# Designing an antibody against a molybdopterin synthase sulfur carrier subunit

The target is the molybdopterin synthase sulfur carrier subunit from Neptunomonas: MIQLVFFASVREQLGRSEYQVAHCGGITVDELLTLVAQELGENAANLFADANLLVAINQEMAARTDKVNDSDEVAVFPPVTGG

The starting antibody Fv, numbered sequentially along each chain: VH: QVQLVQSGAEVKKPGESLKISCKGSGYTSTVPFYGWVRQKPGKGLEWVGIIIIEFGDPRYSPSFQGLVTFSADKSSSTAYLQWSSLQASDTAIYYCARNAGKKRVKGLAVWGQGTTVTVSS VL: QSVLTQPPSASGTPGQRVTISCSGGSSNIGINHVNWYQQLPATAPKLLIYNNDQRPSGVSDRFSGSKSGTSASLAISGLQSVDEADYFCAARSGSPGGVLFGGGTKLTVL

In silico complex, binder last:
Amino acid sequence: MIQLVFFASVREQLGRSEYQVAHCGGITVDELLTLVAQELGENAANLFADANLLVAINQEMAARTDKVNDSDEVAVFPPVTGG
Amino acid sequence: QVQLVQSGAEVKKPGESLKISCKGSGYTSTVPFYGWVRQKPGKGLEWVGIIIIEFGDPRYSPSFQGLVTFSADKSSSTAYLQWSSLQASDTAIYYCARNAGKKRVKGLAVWGQGTTVTVSS
Amino acid sequence: QSVLTQPPSASGTPGQRVTISCSGGSSNIGINHVNWYQQLPATAPKLLIYNNDQRPSGVSDRFSGSKSGTSASLAISGLQSVDEADYFCAARSGSPGGVLFGGGTKLTVL
């Protein structure tokens, strides 16, 4: 199982704070988000298409090309502005 | 290395407010997650919740929802735990803790020294 | 009571091997990794085992962890008096970033 957690405007726009994926890992964060969008629908797909979204694996900042393993927690945050 | 330094011990009376702090240092460029853990005298560890300093987005354990408030100051890398009205049952040591800053290490690898809060008349 | 069940106490003599059990369920230990924390007297907890069976740098190889189904175990080989502490298992809870702790096991070295 892989756990997604959604923060700030990502949580608000999806209407949920988390989502569990029945997957044993070995895929990228980007591939994981594609799978999740297939389950959650077009609103999620449009949101996850934003290349500026920030992601973390096990509370450490990650790239969308990083691999996700079984039992990982993947956090998704809105883009940082003004920075 | 990453360190968490907490504010000093507090002695309070029921009904008083309190805000305690946890200051982080030695960060890399990660998005800091600050966890809070309570330990009542002679008891085990209890998860209070987590906050992300960058967004100020708290997540409370269900048993603490409505009992405490988290806040943060990004510029000083400081997380806060506060009560509007303390009760005797809030007497405990409060720890802040966070991950190691490594994607493969799941767990609270960095702990503050704890803040002892005593609430008594 | 905690959802993760540990014996409240354990004991052993120097040089022995001691195990501490942690029993949970399909929605916590069953699908998540288990961590172990050591708390020496009057000190903050310390991450002892992460991801079921991994040791952080600086943790003796006398400590080992395992997970099977909905249960986990911490083993301490070559028991020493300095191992006298409280030991807590932990797993991810159902909330974002949430941690579910076991009730703790007080280890006494006789």

All structures and binding effects described here come from computation, not experiment.

## The heavy-chain loops

What happens with heavy Ser29Lys and heavy Phe33Thr together? Ser29 grazes target Met61, while Phe33 rests against target Phe7, Gln59 and Phe77.

Result: Computed binding goes down sharply, and the antibody cannot be placed reliably. Losing the aromatic ring is a plausible cause, but either replacement could contribute.

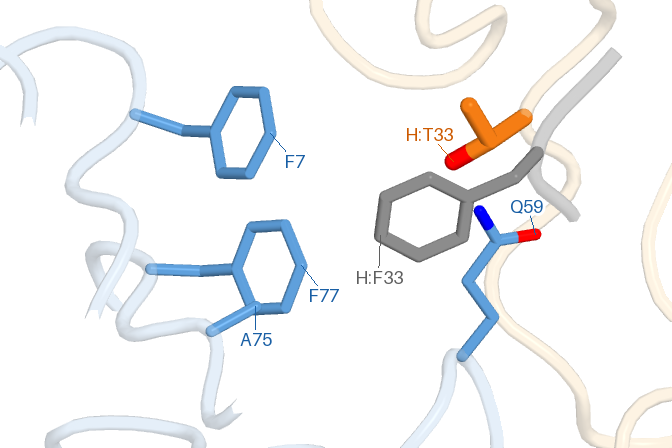
Heavy Phe33Thr near target Phe7, Gln59 and Phe77, with the old side chain gray, the new one orange and target residues blue. These views use one predicted model apiece and draw its polar contacts as dashes; the text counts only contacts that most of the models share.

How does a mutant with heavy Asn99Lys and heavy Gly101Phe fare? Asn99 touches target Gln59 and hydrogen-bonds to the backbone there and at Asn58; Gly101 brushes target Glu60.

Result: The pair is predicted to be harmless, and the baseline stays. Lys99 still touches Gln59 without the hydrogen bonds, Phe101 leans on Glu60, and light Arg92 gains a hydrogen bond to target Gln3. Gains and losses may cancel.

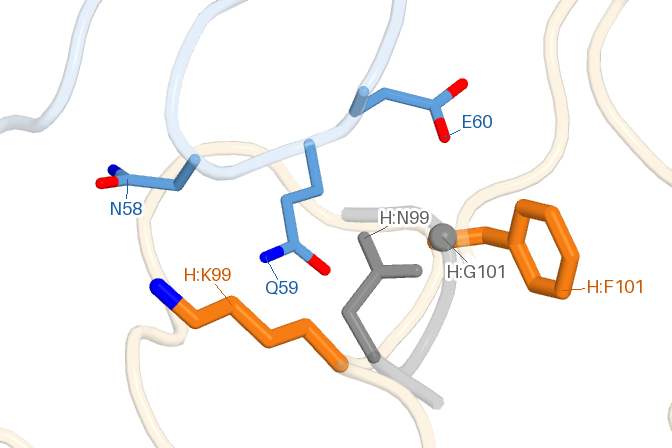
Heavy Asn99Lys and Gly101Phe beside target Asn58, Gln59 and Glu60.

What about heavy Thr30Val with heavy Asp57Trp? Thr30 just reaches target Met61. Asp57 touches target Phe7, hydrogen-bonds to the Ala8 backbone and forms a salt bridge with Arg11.

Result: Computed binding holds level, so neither is kept. The antibody adopts a different pose, with Val30 against Met61 and Trp57 against target Val5, Phe7 and Glu73. New packing may offset the lost polar bonds.

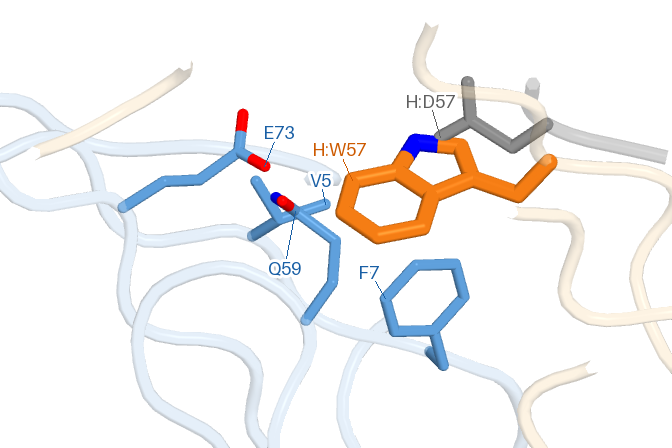
Heavy Asp57Trp near target Val5, Phe7 and Glu73, with the old binder overlaid on the new pose.

What follows from heavy Phe33Ile plus light Ile31Leu? Phe33 meets target Phe7, Gln59 and Phe77, and Ile31 touches target Met1.

Result: This mutant is a far poorer predicted binder, with no dependable pose. Hydrophobicity alone may not suffice at heavy 33, although the light replacement clouds that reading.

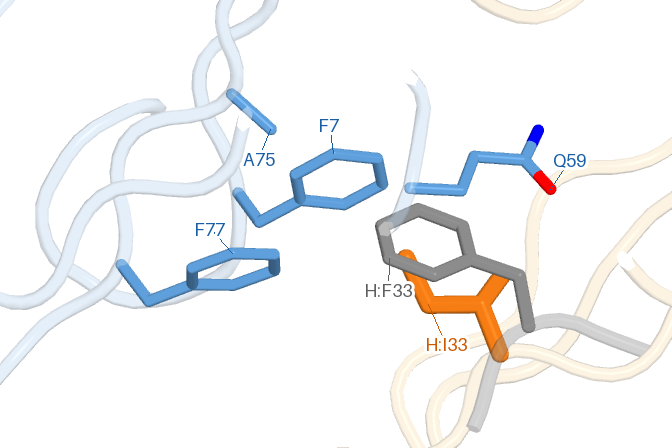
Heavy Phe33Ile near target Phe7, Gln59 and Phe77.

And heavy Phe33Arg alone, which puts a charge where the ring meets those same three target residues?

Result: It underperforms badly in silico, again leaving the pose uncertain. This isolates the position. Since threonine, isoleucine and arginine all accompany large drops, the target's two phenylalanines probably favor an aromatic partner.

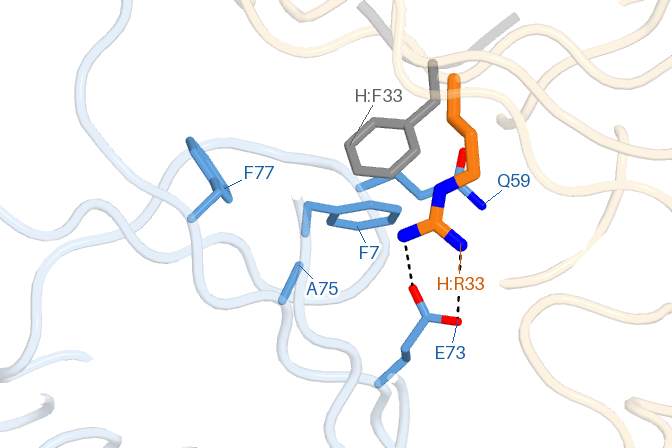
Heavy Phe33Arg near target Phe7, Gln59 and Phe77.

## Around target Val5, Phe7 and Phe77

What does light Gly97Leu do in CDR-L3? The glycine offers only a backbone hydrogen bond to target Glu73.

Result: Computed binding goes up, and this mutant becomes the baseline. Leu97 keeps that bond and settles against target Val5, Phe7 and Glu73, probably covering exposed hydrophobic surface. Light Pro96 gains contact with target Gln3 and Glu18, while light Ile31 leaves Met1.

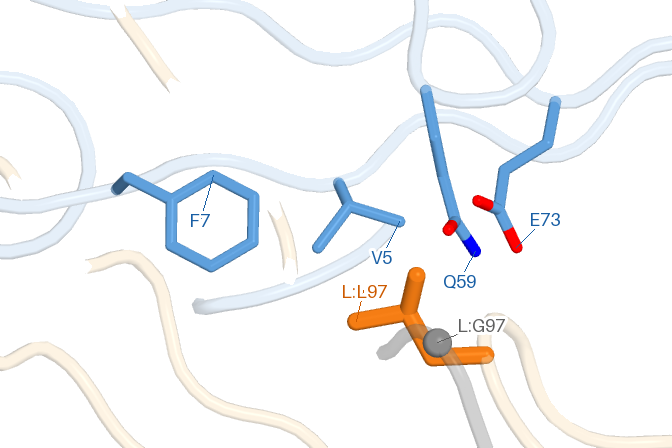
Light Gly97Leu near target Val5, Phe7 and Glu73.

How does light Leu97Gln compare, bringing a polar side chain to the leucine's place against target Val5, Phe7 and Glu73?

Result: The replacement is expected to hurt, so leucine stays. Gln97 touches target Glu18 instead, and light Pro96 loses target Gln3, Val5 and Glu18. The amide seems ill suited to the hydrophobic patch.

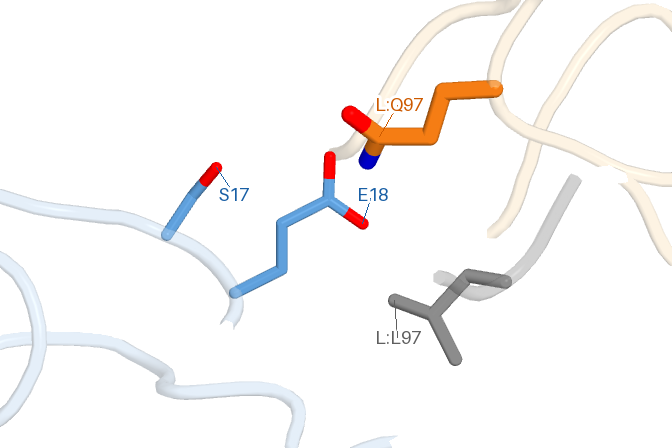
Light Leu97Gln near target Ser17 and Glu18, with the old binder overlaid on the new pose.

What is the effect of heavy Ile52Val, which trims a carbon from a CDR-H2 side chain touching target Phe7 and Phe77?

Result: The mutant outperforms the baseline in silico and takes its place. Val52 touches the same two rings, so the contacts do not explain the gain.

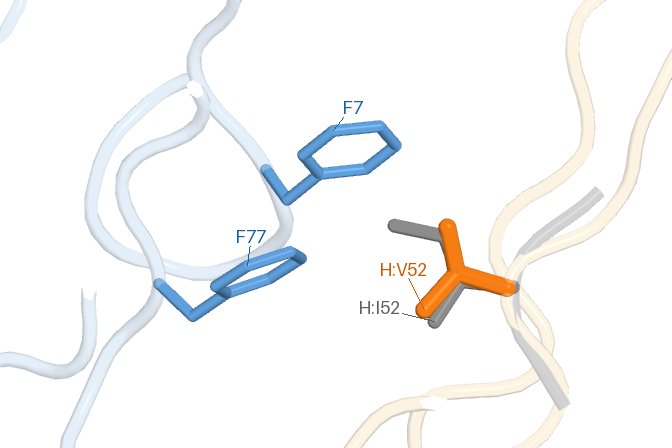
Heavy Ile52Val beside target Phe7 and Phe77.

What about light Leu97Arg? In this baseline, the leucine lies against target Val5, Phe7, Gln59 and Glu73, and its backbone hydrogen-bonds to Glu73.

Result: Computed binding goes down, and leucine remains. Arg97 forms a salt bridge with target Glu18 but abandons the leucine's contacts. As with glutamine, reaching Glu18 apparently cannot repay leaving the hydrophobic patch.

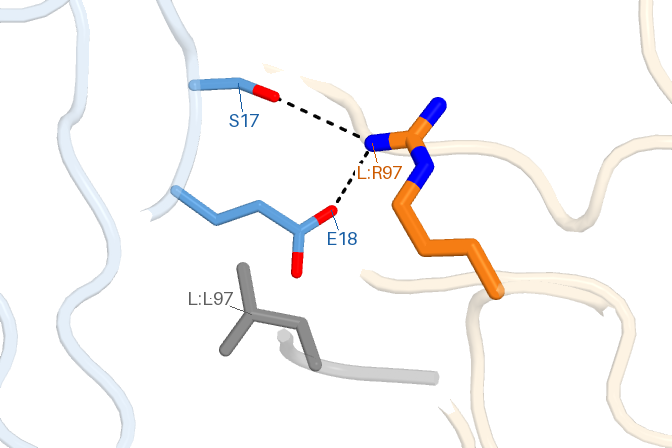
Light Leu97Arg near target Ser17 and Glu18, with the old binder overlaid on the new pose.

## Heavy-chain contacts around the rim

What comes of heavy Lys102Gln, which removes a charge from a residue skimming target Glu60?

Result: It is predicted to be harmless and is not adopted. Gln102 is just as peripheral, suggesting that the charge contributes little.

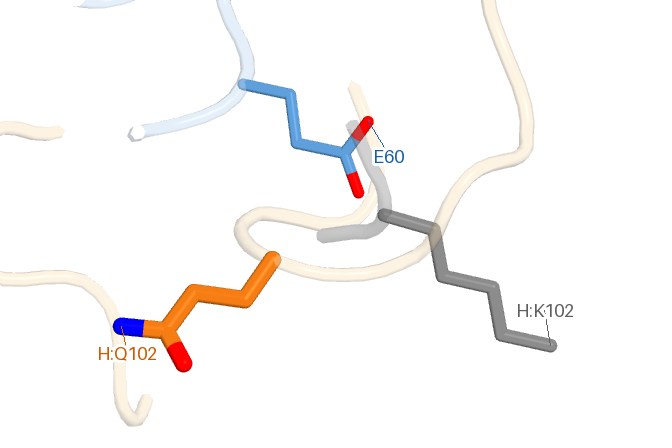
Heavy Lys102Gln near target Glu60, with the old binder overlaid on the new pose.

How does heavy Phe55Asp fare, putting an acid in place of a ring that contacts target Ala8, Phe77 and Pro78?

Result: This is a poorer predicted binder, so Phe55 stays. Asp55 hydrogen-bonds to the Ala8 backbone and forms a salt bridge with target Arg11, but the pose shifts. Heavy Val31 loses target Phe77, and heavy Glu54 loses target Val80. The nonpolar packing was probably worth more than the new bonds.

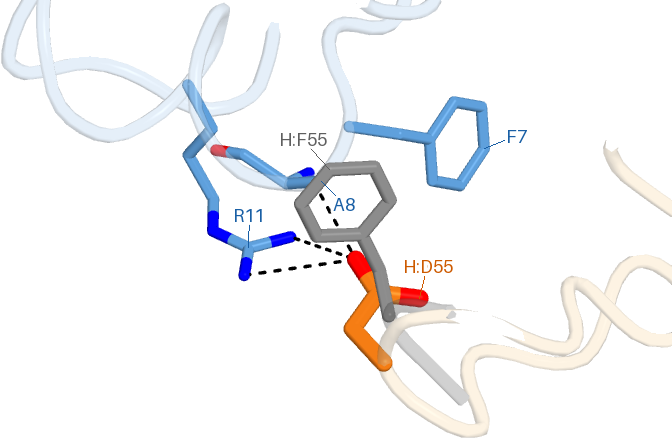
Heavy Phe55Asp near target Phe7, Ala8 and Arg11, with the old binder overlaid on the new pose.

What do heavy Lys103Arg and heavy Leu108Pro do together? Lys103 lies along target Ile57, Glu60 and Ala62, with its backbone hydrogen-bonded to Asn58. Leu108 has no lasting target contact.

Result: The pair is predicted to be helpful, and both enter the baseline. Arg103 keeps those contacts, adding a hydrogen bond to the target Met61 backbone and a salt bridge with Asp66. Arginine's broad charged tip may explain this, but Pro108, still without steady contact, could help by shaping the loop.

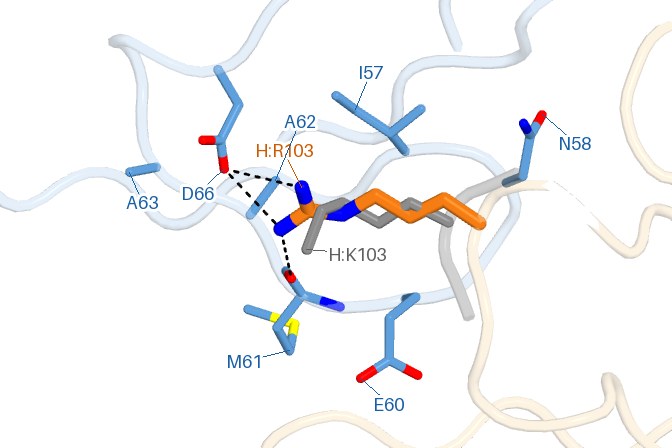
Heavy Lys103Arg among target Ile57, Asn58, Glu60, Met61, Ala62 and Asp66.

What about heavy Thr30Pro with heavy Lys102Thr? Thr30 now rests on target Met61, while Lys102 hardly reaches target Glu60.

Result: Computed binding is about unchanged, as the baseline remains. Pro30 touches target Leu54 as well as Met61, and the Thr102 backbone hydrogen-bonds to Glu60. Extra contacts at these edges seem to matter little.

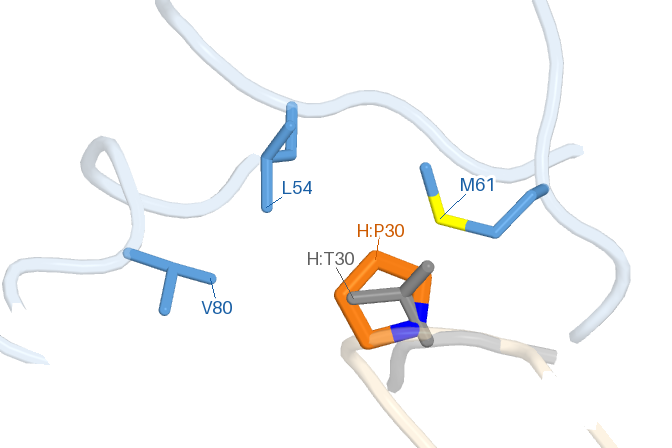
Heavy Thr30Pro near target Leu54, Met61 and Val80.

## CDR-H1, CDR-H3 and CDR-L3

What happens when heavy Val31Thr accompanies light Leu97Arg? Val31 contacts target Met61 and Phe77; Leu97 covers target Val5, Phe7 and Glu73.

Result: The combination is expected to hurt greatly and is dropped. Thr31 makes no consistent contact, and Arg97 again turns to target Glu18. The drop exceeds that of Leu97Arg on an earlier baseline, hinting that a hydroxyl at heavy 31 adds harm, though it is never tested alone.

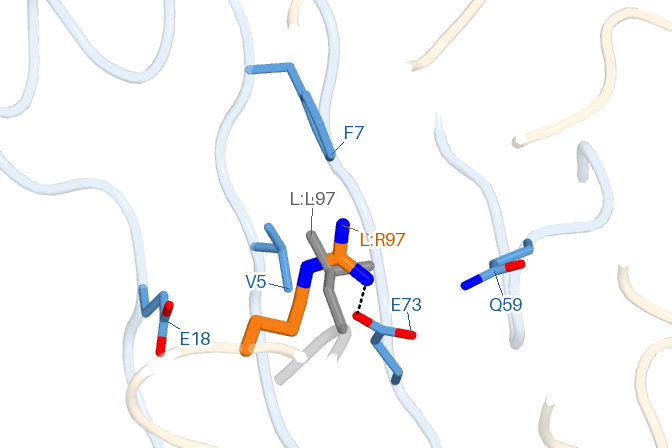
Light Leu97Arg near target Val5, Phe7, Glu18 and Glu73.

How does heavy Lys106Pro compare? The lysine touches target Asn58 and forms a salt bridge with Asp72.

Result: It underperforms in silico, so lysine stays. Pro106 still meets Asn58, but the salt bridge is gone. That loss, or proline's constraint on the backbone, is the likely cost.

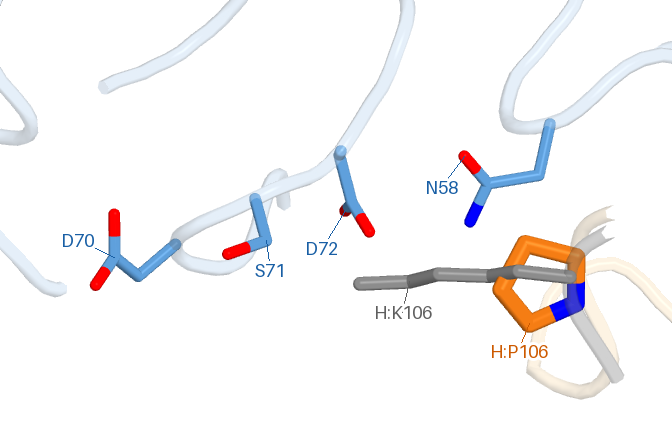
Heavy Lys106Pro near target Asn58 and Asp72.

What does light Gly94His do, adding a ring where glycine only grazes target Gln3?

Result: It is predicted to be harmful, and glycine is retained. His94 touches Gln3 and hydrogen-bonds to target Gln20, but light Pro96 loses target Gln3, Val5 and Glu18. The added bulk may displace the loop.

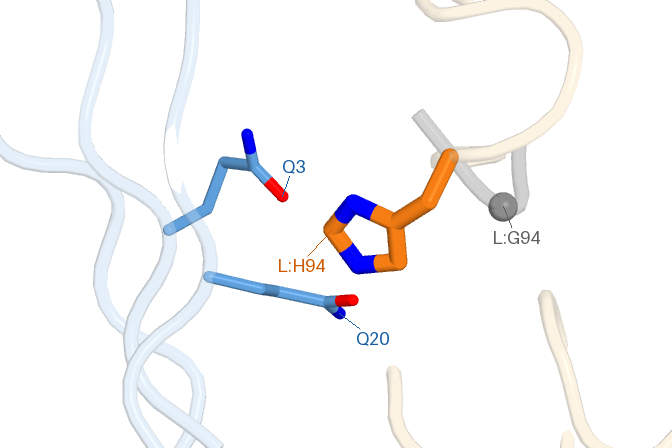
Light Gly94His beside target Gln3 and Gln20.

## What this target wants

The best design carries light Gly97Leu and heavy Ile52Val, Lys103Arg and Leu108Pro. It is a far better predicted binder than the start, with a confidently modelled interface.

Its sequence: VH: QVQLVQSGAEVKKPGESLKISCKGSGYTSTVPFYGWVRQKPGKGLEWVGIIVIEFGDPRYSPSFQGLVTFSADKSSSTAYLQWSSLQASDTAIYYCARNAGKRRVKGPAVWGQGTTVTVSS VL: QSVLTQPPSASGTPGQRVTISCSGGSSNIGINHVNWYQQLPATAPKLLIYNNDQRPSGVSDRFSGSKSGTSASLAISGLQSVDEADYFCAARSGSPLGVLFGGGTKLTVL

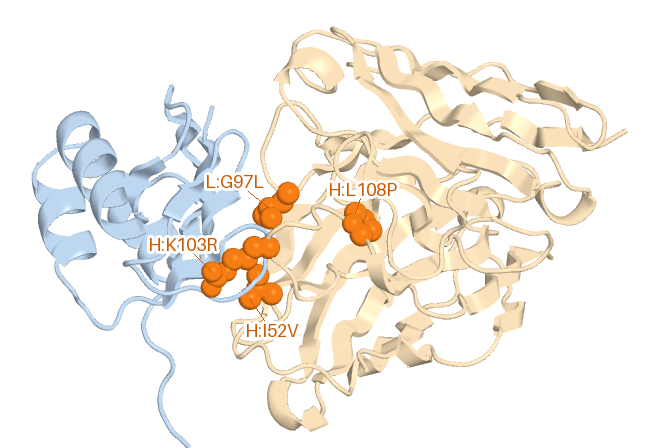
The final complex, with the target pale blue, the binder pale orange and side chains that differ from the start as orange spheres.

The predictions favor nonpolar cover over target Val5, Phe7 and Phe77: phenylalanine at heavy 33 above all, phenylalanine at heavy 55, valine at heavy 52, leucine at light 97 and probably valine at heavy 31. Around that core, they favor positive side chains facing target acids, with heavy Lys106 at Asp72 and heavy Arg103, tested only alongside Pro108, at Asp66. Heavy 30 and 102 appear tolerant.

The predictions disfavor removing the ring at heavy 33, trading core packing for salt bridges, putting proline at heavy 106, and making light-chain replacements that pull light Pro96 away from the target.